The binder, an antibody Fv, covers a mostly helical surface of the Clr5 domain-containing protein from Dactylonectria estremocensis. Acidic side chains are plentiful there, mixed with serines and a few hydrophobic residues.

Target: MPRPVINISHLRQEITILYEDELTIQSIIESLSSDYGIGIGRSTLYRNLKEWGLSRQVKTTTSPALRDRIKQMFFQDCLKDKLILRRLQDEGYTISIAGLRKIRKEHGMFRR

Starting design: VH: EVQLQQSGPELVKPGASVKVSCKASGYTFKYGRLYWVKQNHGESLEWIAYINLEPGKAFYNQKFQGKATVTLDKSSSTAFMHLNSLTSEDSAVYYCARFTLLGSFWGQGTLVTVSA VL: QAVVTQESALTTSPGETVTLTCRSSTGAAMAVFLVNWVQEKPDHLFSGLIGVPNNRAPGVPARFSGSLTGDKAVLTITGAQTEDEAIYFCALRYGRNLVFGGGTKLTVL

Structure prediction before any mutation:
């Protein structure tokens, strides 16, 4: 049976302003908790932002900035792919796990 | 309990600047908005600006753009409002305030008097 | 620009129930706002009372309650006391804006 989708459409205006104020996904979640007492998951917020046309998809093309960000998280922060993906999505990138792994492979990002 | 403690009253000359502080305690000073509010002599209230505590960027009521500058010092849990080029029309009580679903929390106010 | 309208003054007696109202000039349903009720006592002492719709701030007596009805926010004081004599503001947050009503001066005689 499909699970109920949490409806936050009544907060669309506030969330839009927080997004336009350049808060990260995590900061929006925490601000909603702090000011509105609302607990919401990342996937629910991300889905609503996409539905409202507020995705930061422009950051997903093959830019040097995306590659450098992945290199930093992979080598300096030593994060696994799932965590790298989550942080990129919090920063507004639209990228799949397969896309992340492709970029790592193409740029020789390997760790022993 | 949430407390917002503001700096003391200011008596200044026209053309001067003033910096009002607002120190927070009783909650984590990390997320949400903090507003600055002006109470005019006729007792009307106007918002001046707010700052999102993370990432620390301020946004202004158009009426106060160029007049007010809002900043944070996260290490001291303190927000600041700087008012420049003061005139008699800037004489007022200024508040910091936080508005939540659990109500609002106000500083005690800072009286600014601009006198020739 | 939206204007927020409140009664300018109301008079009540100790023990009576009094209601204060708050409305946006746009006619928008009050539920679209983050609405707060605020009490001002002499001299310029502001205290939050109610967050939307009926969340009392810490220490606020149970005689204060809030509700939303269409385009109105309502503050109810059930069994008013002489210490409730004050000016009451509603504050409406919408997007980046925070708009205050003109305040209702409540006299308790």
């Amino acid at each position: 049976m499909p699970r109920p989708v949490i409806n936050i459409s009544h907060l669309r205006q506030e969330i839009t302003i927080l997004y336009e104020d350049e808060l990260t996904i995590q900061s929006i979640i925490e601000s909603l908790s702090s000011d509105y007492g609302i607990g919401i998951g990342r996937s629910t917020l991300y889905r609503n932002l996409k539905e409202w046309g507020l995705s930061r998809q422009v950051k997903t093309t093959t830019s040097p900035a995306l590659r450098d960000r992945i290199k930093q998280m992979f080598f300096q922060d030593c994060l696994k792919d799932k965590l790298i993906l989550r942080r990129l999505q919090d920063e507004g990138y639209t990228i799949s796990i397969a896309g992340l792994r492709k970029i790592r492979k193409e740029h020789g990002m390997f760790r022993r | 309990e949430v407390q917002l403690q503001q700096s003391g009253p200011e008596l200044v000359k026209p053309g001067a600047s003033v910096k009002v502080s607002c120190k927070a305690s009783g909650y984590t000073f990390k997320y949400g908005r903090l507003y600055w509010v002006k109470q005019n002599h006729g007792e009307s209230l106007e918002w001046i600006a707010y700052i999102n505590l993370e990432p620390g960027k301020a946004f202004y009521n158009q009426k106060f753009q160029g007049k007010a500058t809002v900043t944070l010092d996260k290490s001291s849990s303190t927000a600041f409002m700087h008012l420049n080029s003061l005139t008699s029309e800037d004489s007022a009580v200024y508040y910091c305030a936080r508005f939540t679903l659990l109500g609002s929390f106000w500083g005690q106010g800072t009286l600014v008097t601009v006198s020739a | 620009q939206a204007v927020v309208t409140q009664e300018s003054a109301l008079t009540t007696s100790p023990g009576e129930t009094v209601t204060l109202t708050c409305r946006s000039s746009t006619g928008a349903a009050m539920a679209v706002f983050l609405v707060n009720w605020v009490q001002e006592k002499p001299d310029h002492l502001f205290s939050g009372l109610i967050g939307v719709p009926n969340n009392r701030a810490p220490g606020v007596p149970a005689r204060f309650s809030g509700s939303l009805t269409g385009d109105k926010a309502v503050l109810t004081i059930t069994g008013a006391q002489t210490e409730d004599e004050a000016i009451y503001f509603c504050a409406l947050r919408y997007g980046r804006n925070l708009v205050f009503g003109g305040g209702t001066k409540l006299t308790v005689l």

All structures and binding changes here are computed, not measured in the lab. Numbering is sequential along each chain rather than by an antibody scheme. Binder residues carry VH or VL, and all others belong to the target. Each mutant is built on the running best and compared with it.

## Mutant 1

Problem: VH E54 grazes L23 and S27, while VH L101 packs on Y36 and hydrogen-bonds to D35, backbone to backbone. Does VH E54D/L101M improve or worsen predicted binding?

Solution: It improves it, and both replacements carry forward. VH M101 keeps leucine's contacts, and VH D54 hydrogen-bonds to S27. The shorter acid may sit better there, though either replacement could be responsible.

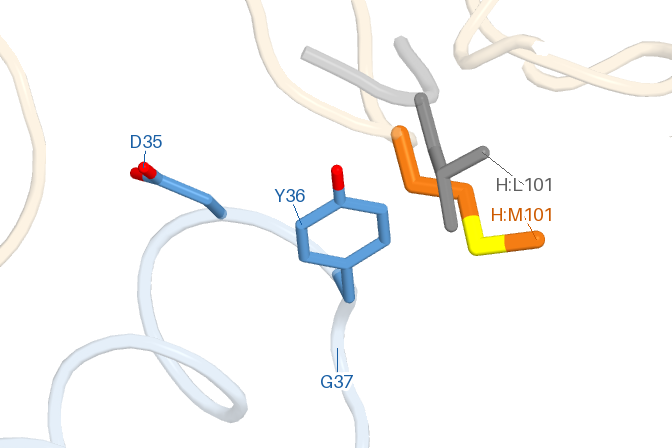
VH L101M beside D35, Y36 and G37, with the old side chain gray, the new one orange and target residues blue. Dashes in these pictures mark polar contacts in a single prediction; only those that persist from model to model count as bonds in the text.

## Mutant 2

Problem: VH M101 rests on Y36, and VL Y94 on Q13. Would you estimate that VH M101L/VL Y94H strengthens, weakens or preserves binding?

Solution: It weakens it, by this prediction. Leucine keeps methionine's contacts and histidine adds a hydrogen bond to Q13, but VL R93 stops packing on D35. The contacts offer no clear explanation.

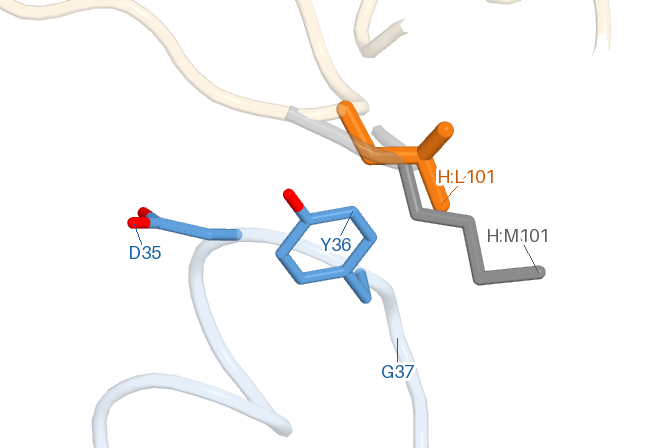
VH M101L beside D35, Y36 and G37.

## Mutant 3

Problem: VH R33 forms a salt bridge with E14 and a backbone hydrogen bond to D35, on which VH T100 packs. After VH R33K/T100Q, is binding expected to be more or less avid?

Solution: More avid, the model suggests, and this becomes the running best. Lysine keeps arginine's contacts, glutamine adds a hydrogen bond to the S34 backbone, and VL R93 trades D35 for Y36. The slimmer cation may fit better, but its effect is not isolated.

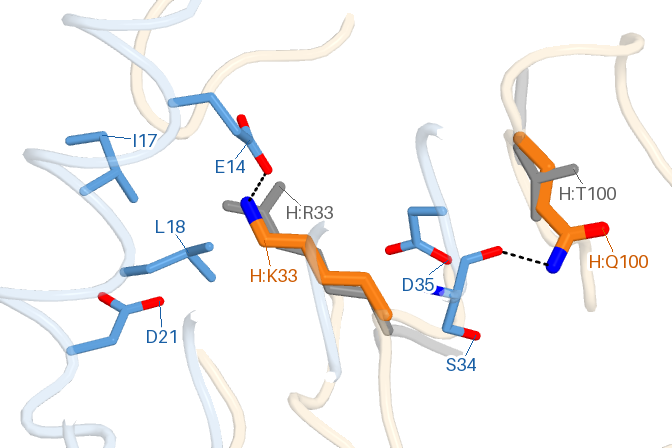
VH R33K/T100Q near E14, S34 and D35.

## Mutant 4

Problem: VH F59 packs on D21, while VH R98 hydrogen-bonds to S34 and pairs with D35. How does VH F59Y/R98Y affect predicted affinity?

Solution: It falls sharply. VH Y59 gains a hydrogen bond to the D21 backbone, but VH Y98 makes no stable contact, and VH Y31, VH G32 and VH K33 lose bonds too. Removing the positive charge beside D35 is the likely cause.

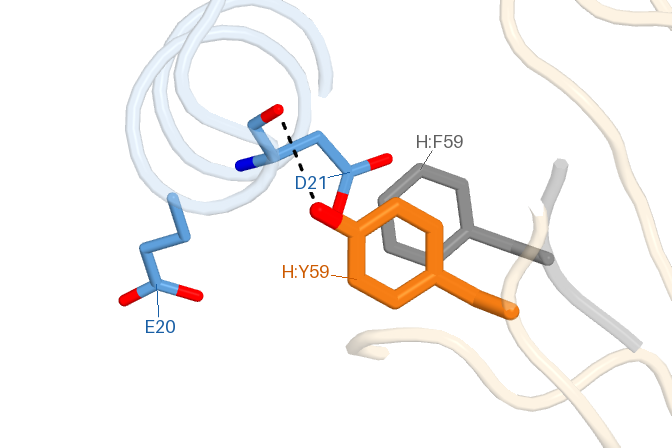
VH F59Y beside E20 and D21.

## Mutant 5

Problem: VH G32 hydrogen-bonds through its backbone to S31, while VL R96 packs on I17 and pairs with D21. Does VH G32P/VL R96Y improve or worsen modelled binding?

Solution: It worsens it greatly, leaving no reliable pose. Proline restricts the backbone and lacks an amide hydrogen, and tyrosine cannot form a salt bridge, so either could be at fault.

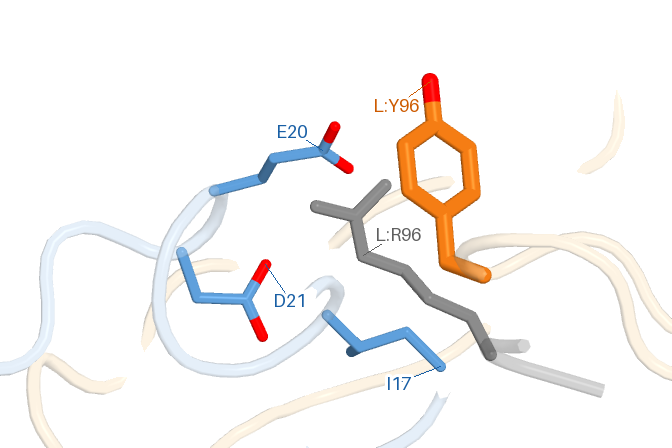
VL R96Y near I17, E20 and D21.

## Mutant 6

Problem: VH P55 lies against L23, and VH F59 against D21. Is VH P55E/F59R likely to strengthen, weaken or preserve binding?

Solution: It is predicted to weaken it greatly. Glutamate adds hydrogen bonds to T24 and S27, and arginine pairs with D21, yet VH G32 and VH D54 lose backbone bonds. Proline may have been holding the loop in a useful shape.

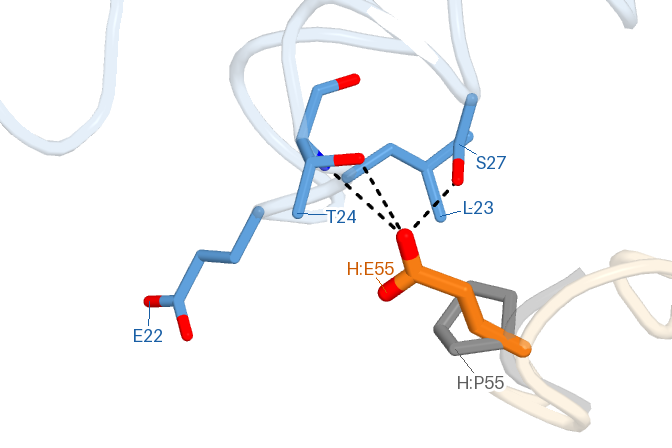
VH P55E near L23, T24 and S27, with the old binder laid onto the new pose.

## Mutant 7

Problem: VH F59 packs on D21, while VH Q100 packs on D35 and hydrogen-bonds to the S34 backbone. After VH F59Y/Q100N, is modelled binding more or less avid?

Solution: Apparently neither, so the running best stands. Tyrosine bonds to the D21 backbone, and the shorter asparagine loses S34. These changes may cancel, or both may matter little.

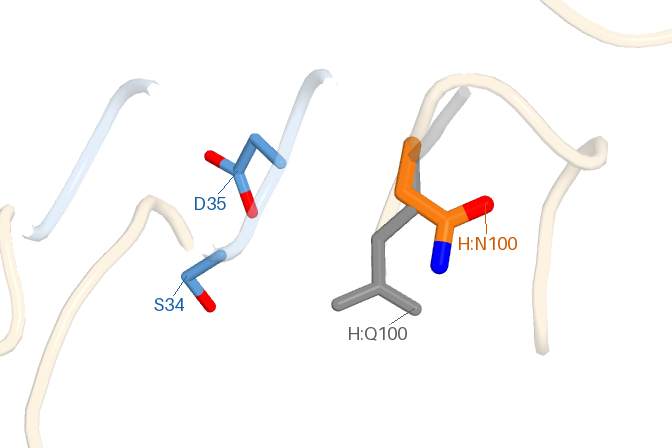
VH Q100N beside S34 and D35.

## Mutant 8

Problem: VH Y31 packs on S27 and E30 and makes a backbone bond to S34, while VH Y50 packs on and hydrogen-bonds to D21. Evaluate the effect of VH Y31R/Y50V on affinity.

Solution: Predicted affinity drops steeply, and the pose becomes uncertain. Both rings are gone, and valine cannot replace the hydroxyl's bond to D21. Either loss might explain it.

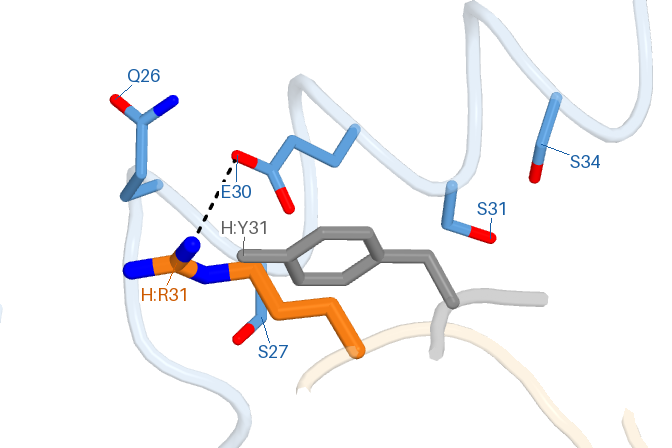
VH Y31R near S27, E30 and S34.

## Mutant 9

Problem: VH Y31 lies on S27 and E30, and VL R96 contacts I17 and D21. Does VH Y31R/VL R96Y improve or worsen computed binding?

Solution: It worsens it greatly, again without a trustworthy pose. A new arginine near E30 evidently does not make up for exchanging the one at D21, though neither replacement is tested alone.

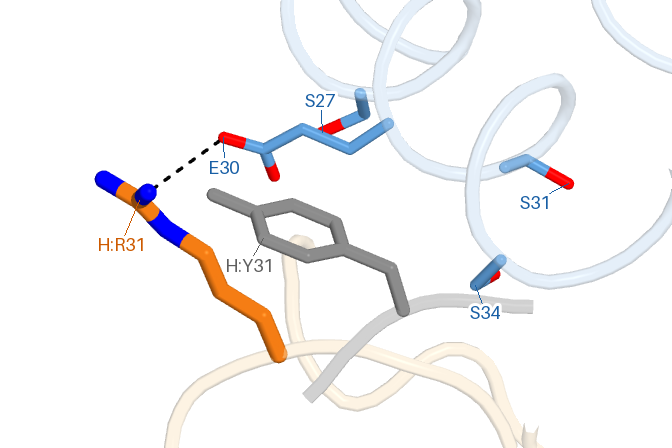
VH Y31R near S27, E30, S31 and S34.

## Mutant 10

Problem: VH F99 only brushes D35, while VH M101 bonds to its backbone and packs on Y36. Would you expect VH F99R/M101Y to strengthen, weaken or preserve binding?

Solution: It preserves it, by this prediction, and is not carried forward. Arginine reaches D35 and Y36, and tyrosine extends to G37, but VH Q100 loses its contacts and VL R93 its bond to Y36. Gains and losses seem to balance.

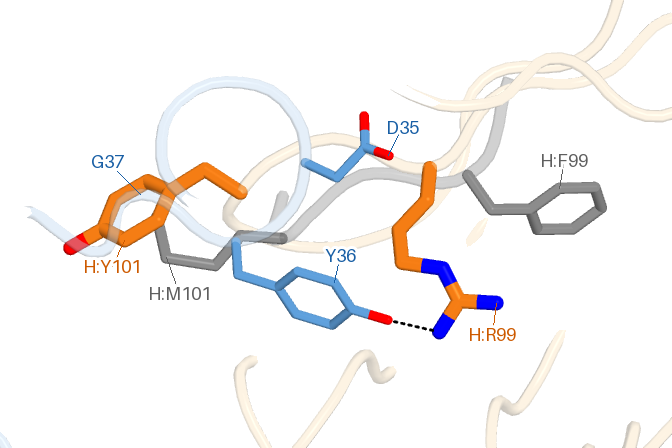
VH F99R/M101Y beside D35, Y36 and G37.

## Mutant 11

Problem: VH G32 makes a backbone bond to S31, and VH P55 packs on L23. After VH G32D/P55I, is predicted binding more or less avid?

Solution: Far less avid, with no dependable pose. Aspartate brings negative charge near D35, and isoleucine gives up proline's rigidity. Both are plausible penalties.

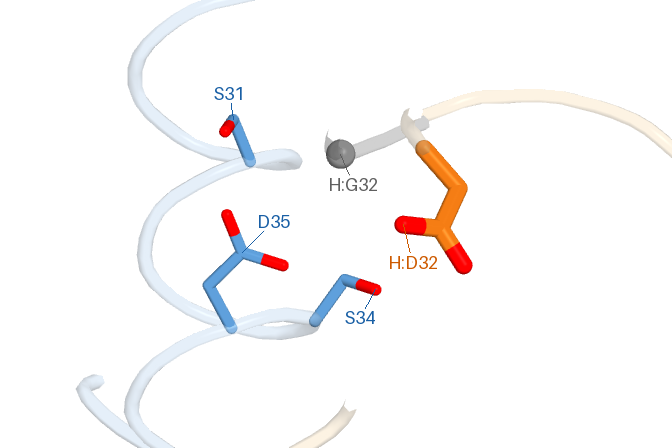
VH G32D near S31, S34 and D35.

## Mutant 12

Problem: VH Y31 contacts S27, E30 and S34, and VH F59 packs on D21. What does VH Y31F/F59Y do to computed affinity?

Solution: Nothing discernible, so the running best stays. VH F31 loses S27 but keeps E30 and S34, and VH Y59 bonds to the D21 backbone. Both positions seem content with either ring. This also points to VH R98Y as the trouble in mutant 4.

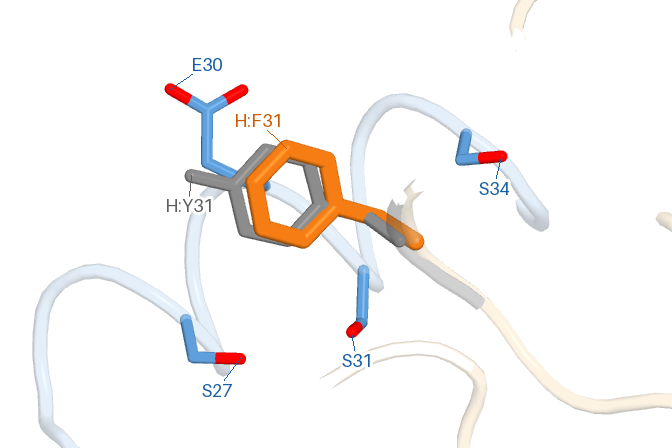
VH Y31F near S27, E30 and S34.

## Mutant 13

Problem: VH K33 pairs with E14 and makes a backbone bond to D35, while VH M101 contacts D35 and Y36. Does VH K33R/M101Q improve or worsen predicted binding?

Solution: It worsens it. Both backbone bonds to D35 survive and glutamine reaches G37, but arginine misses E14 here. That lost salt bridge, or a more polar neighbor for Y36, may be the cost.

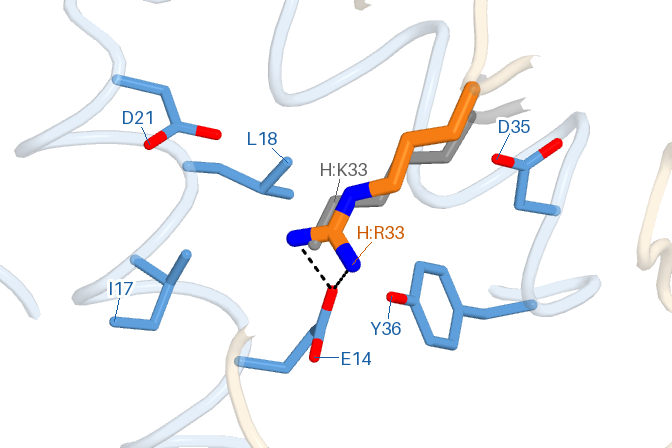
VH K33R near E14, D21 and D35.

## Mutant 14

Problem: VH D54 hydrogen-bonds to S27, and VH P55 packs on L23. Is VH D54N/P55A expected to strengthen, weaken or preserve binding?

Solution: It weakens it greatly, by this estimate. Asparagine still bonds to S27, whereas alanine hardly reaches L23. Proline's packing or stiffness may be what is missing, though the lost charge could also matter.

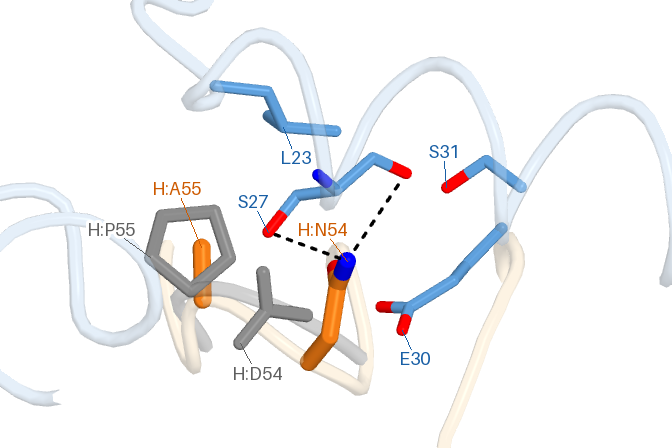
VH D54N/P55A near L23 and S27, with the old binder laid onto the new pose.

## Mutant 15

Problem: VH N52 hydrogen-bonds to D21 and packs on L23, while VH Q100 contacts S34 and D35. After VH N52H/Q100T, is modelled binding more or less avid?

Solution: More avid, it seems, and this becomes the running best. Histidine keeps asparagine's contacts and also packs on D21. The restored threonine gives up the S34 backbone bond, but VH R98 gains one. The ring may fill its site better, though the credit cannot be divided.

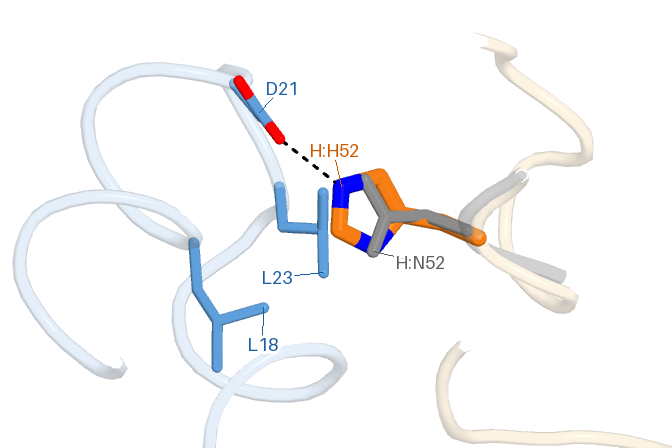
VH N52H near L18, D21 and L23.

## Mutant 16

Problem: VH F99 grazes D35, and VH T100 packs on it. Evaluate the effect of VH F99M/T100S on affinity.

Solution: Predicted affinity decreases. Serine adds a hydrogen bond to the D35 backbone, while VH M99 has no lasting target contact. The contacts explain little; perhaps the bulkier residues were supporting the loop.

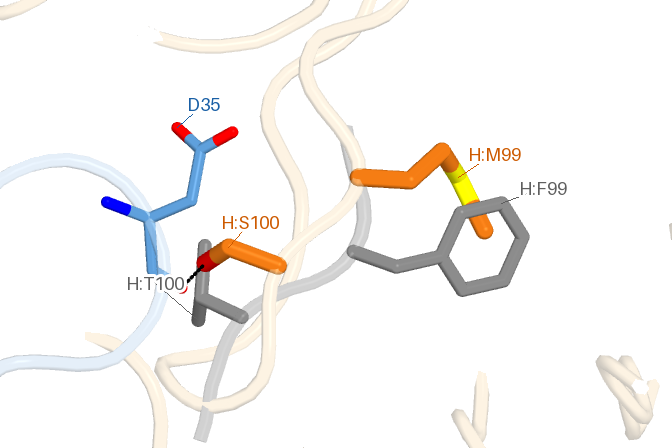
VH F99M/T100S beside D35.

## Mutant 17

Problem: VH Y50 packs on and hydrogen-bonds to D21, and VH D54 bonds to S27. Does VH Y50N/D54Q improve or worsen computed binding?

Solution: It worsens it greatly. Asparagine loses D21, and glutamine merely skims L23 and S27. The first is probably too short and the second too long.

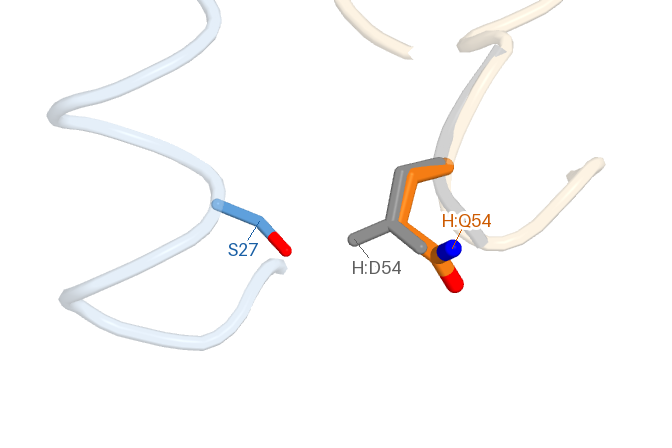
VH D54Q beside S27.

## Mutant 18

Problem: VH G32 makes a backbone bond to S31, and VH F59 packs on D21. Would you estimate that VH G32K/F59K strengthens, weakens or preserves binding?

Solution: It weakens it greatly, by this prediction. VH K59 still packs on D21 and VH K32 bonds to S34, but backbone bonds to S31, S34 and D35 disappear. A side chain in place of glycine may push the loop away.

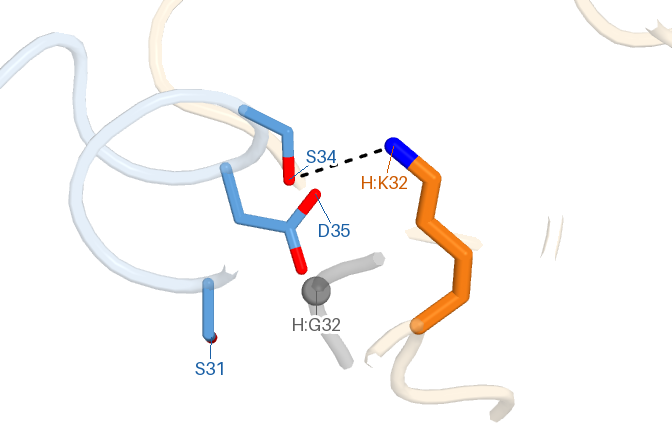
VH G32K near S31, S34 and D35.

## The final design

The overall best is mutant 15, which differs from the start by VH R33K/N52H/E54D/L101M. It is predicted to bind far better than the start, with a confidently modelled interface.

Final design: VH: EVQLQQSGPELVKPGASVKVSCKASGYTFKYGKLYWVKQNHGESLEWIAYIHLDPGKAFYNQKFQGKATVTLDKSSSTAFMHLNSLTSEDSAVYYCARFTMLGSFWGQGTLVTVSA VL: QAVVTQESALTTSPGETVTLTCRSSTGAAMAVFLVNWVQEKPDHLFSGLIGVPNNRAPGVPARFSGSLTGDKAVLTITGAQTEDEAIYFCALRYGRNLVFGGGTKLTVL

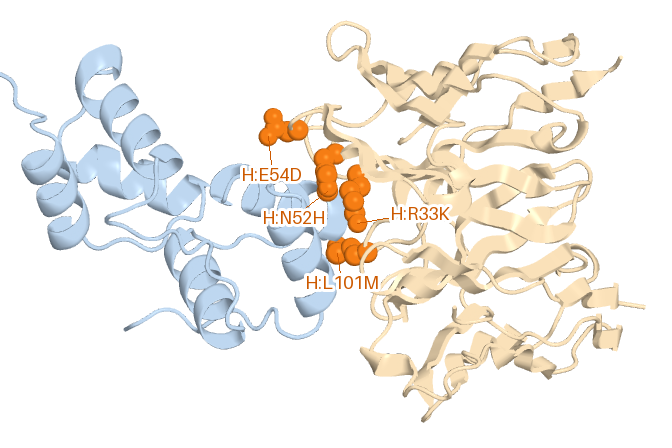
The whole final complex, with the target pale blue, the binder pale orange and side chains that differ from the start as orange spheres.

## What the target wants

The predictions favor well-placed positive charges: VH R98 at D35, VL R96 at D21, and VH K33 and VL R93 at E14. Around D21 they also favor rings, namely VH Y50, VH H52 and phenylalanine or tyrosine at VH 59.

Along the stretch from L23 to Y36, they favor proline at VH 55, a short hydrogen-bonding aspartate at VH 54, an aromatic at VH 31 and glycine at VH 32. VH 101 bonds to D35 through its backbone, with methionine the preferred partner for Y36. VH 100 is more tolerant.

Because replacements come in pairs, these preferences are inferences. The predictions argue against replacing VH G32, VH Y50, VH P55 or the arginines at VH 98 and VL 96, and against adding cations simply because the surface is acidic. An extra hydrogen bond is no guarantee of better predicted binding, especially when it comes at the cost of existing backbone bonds.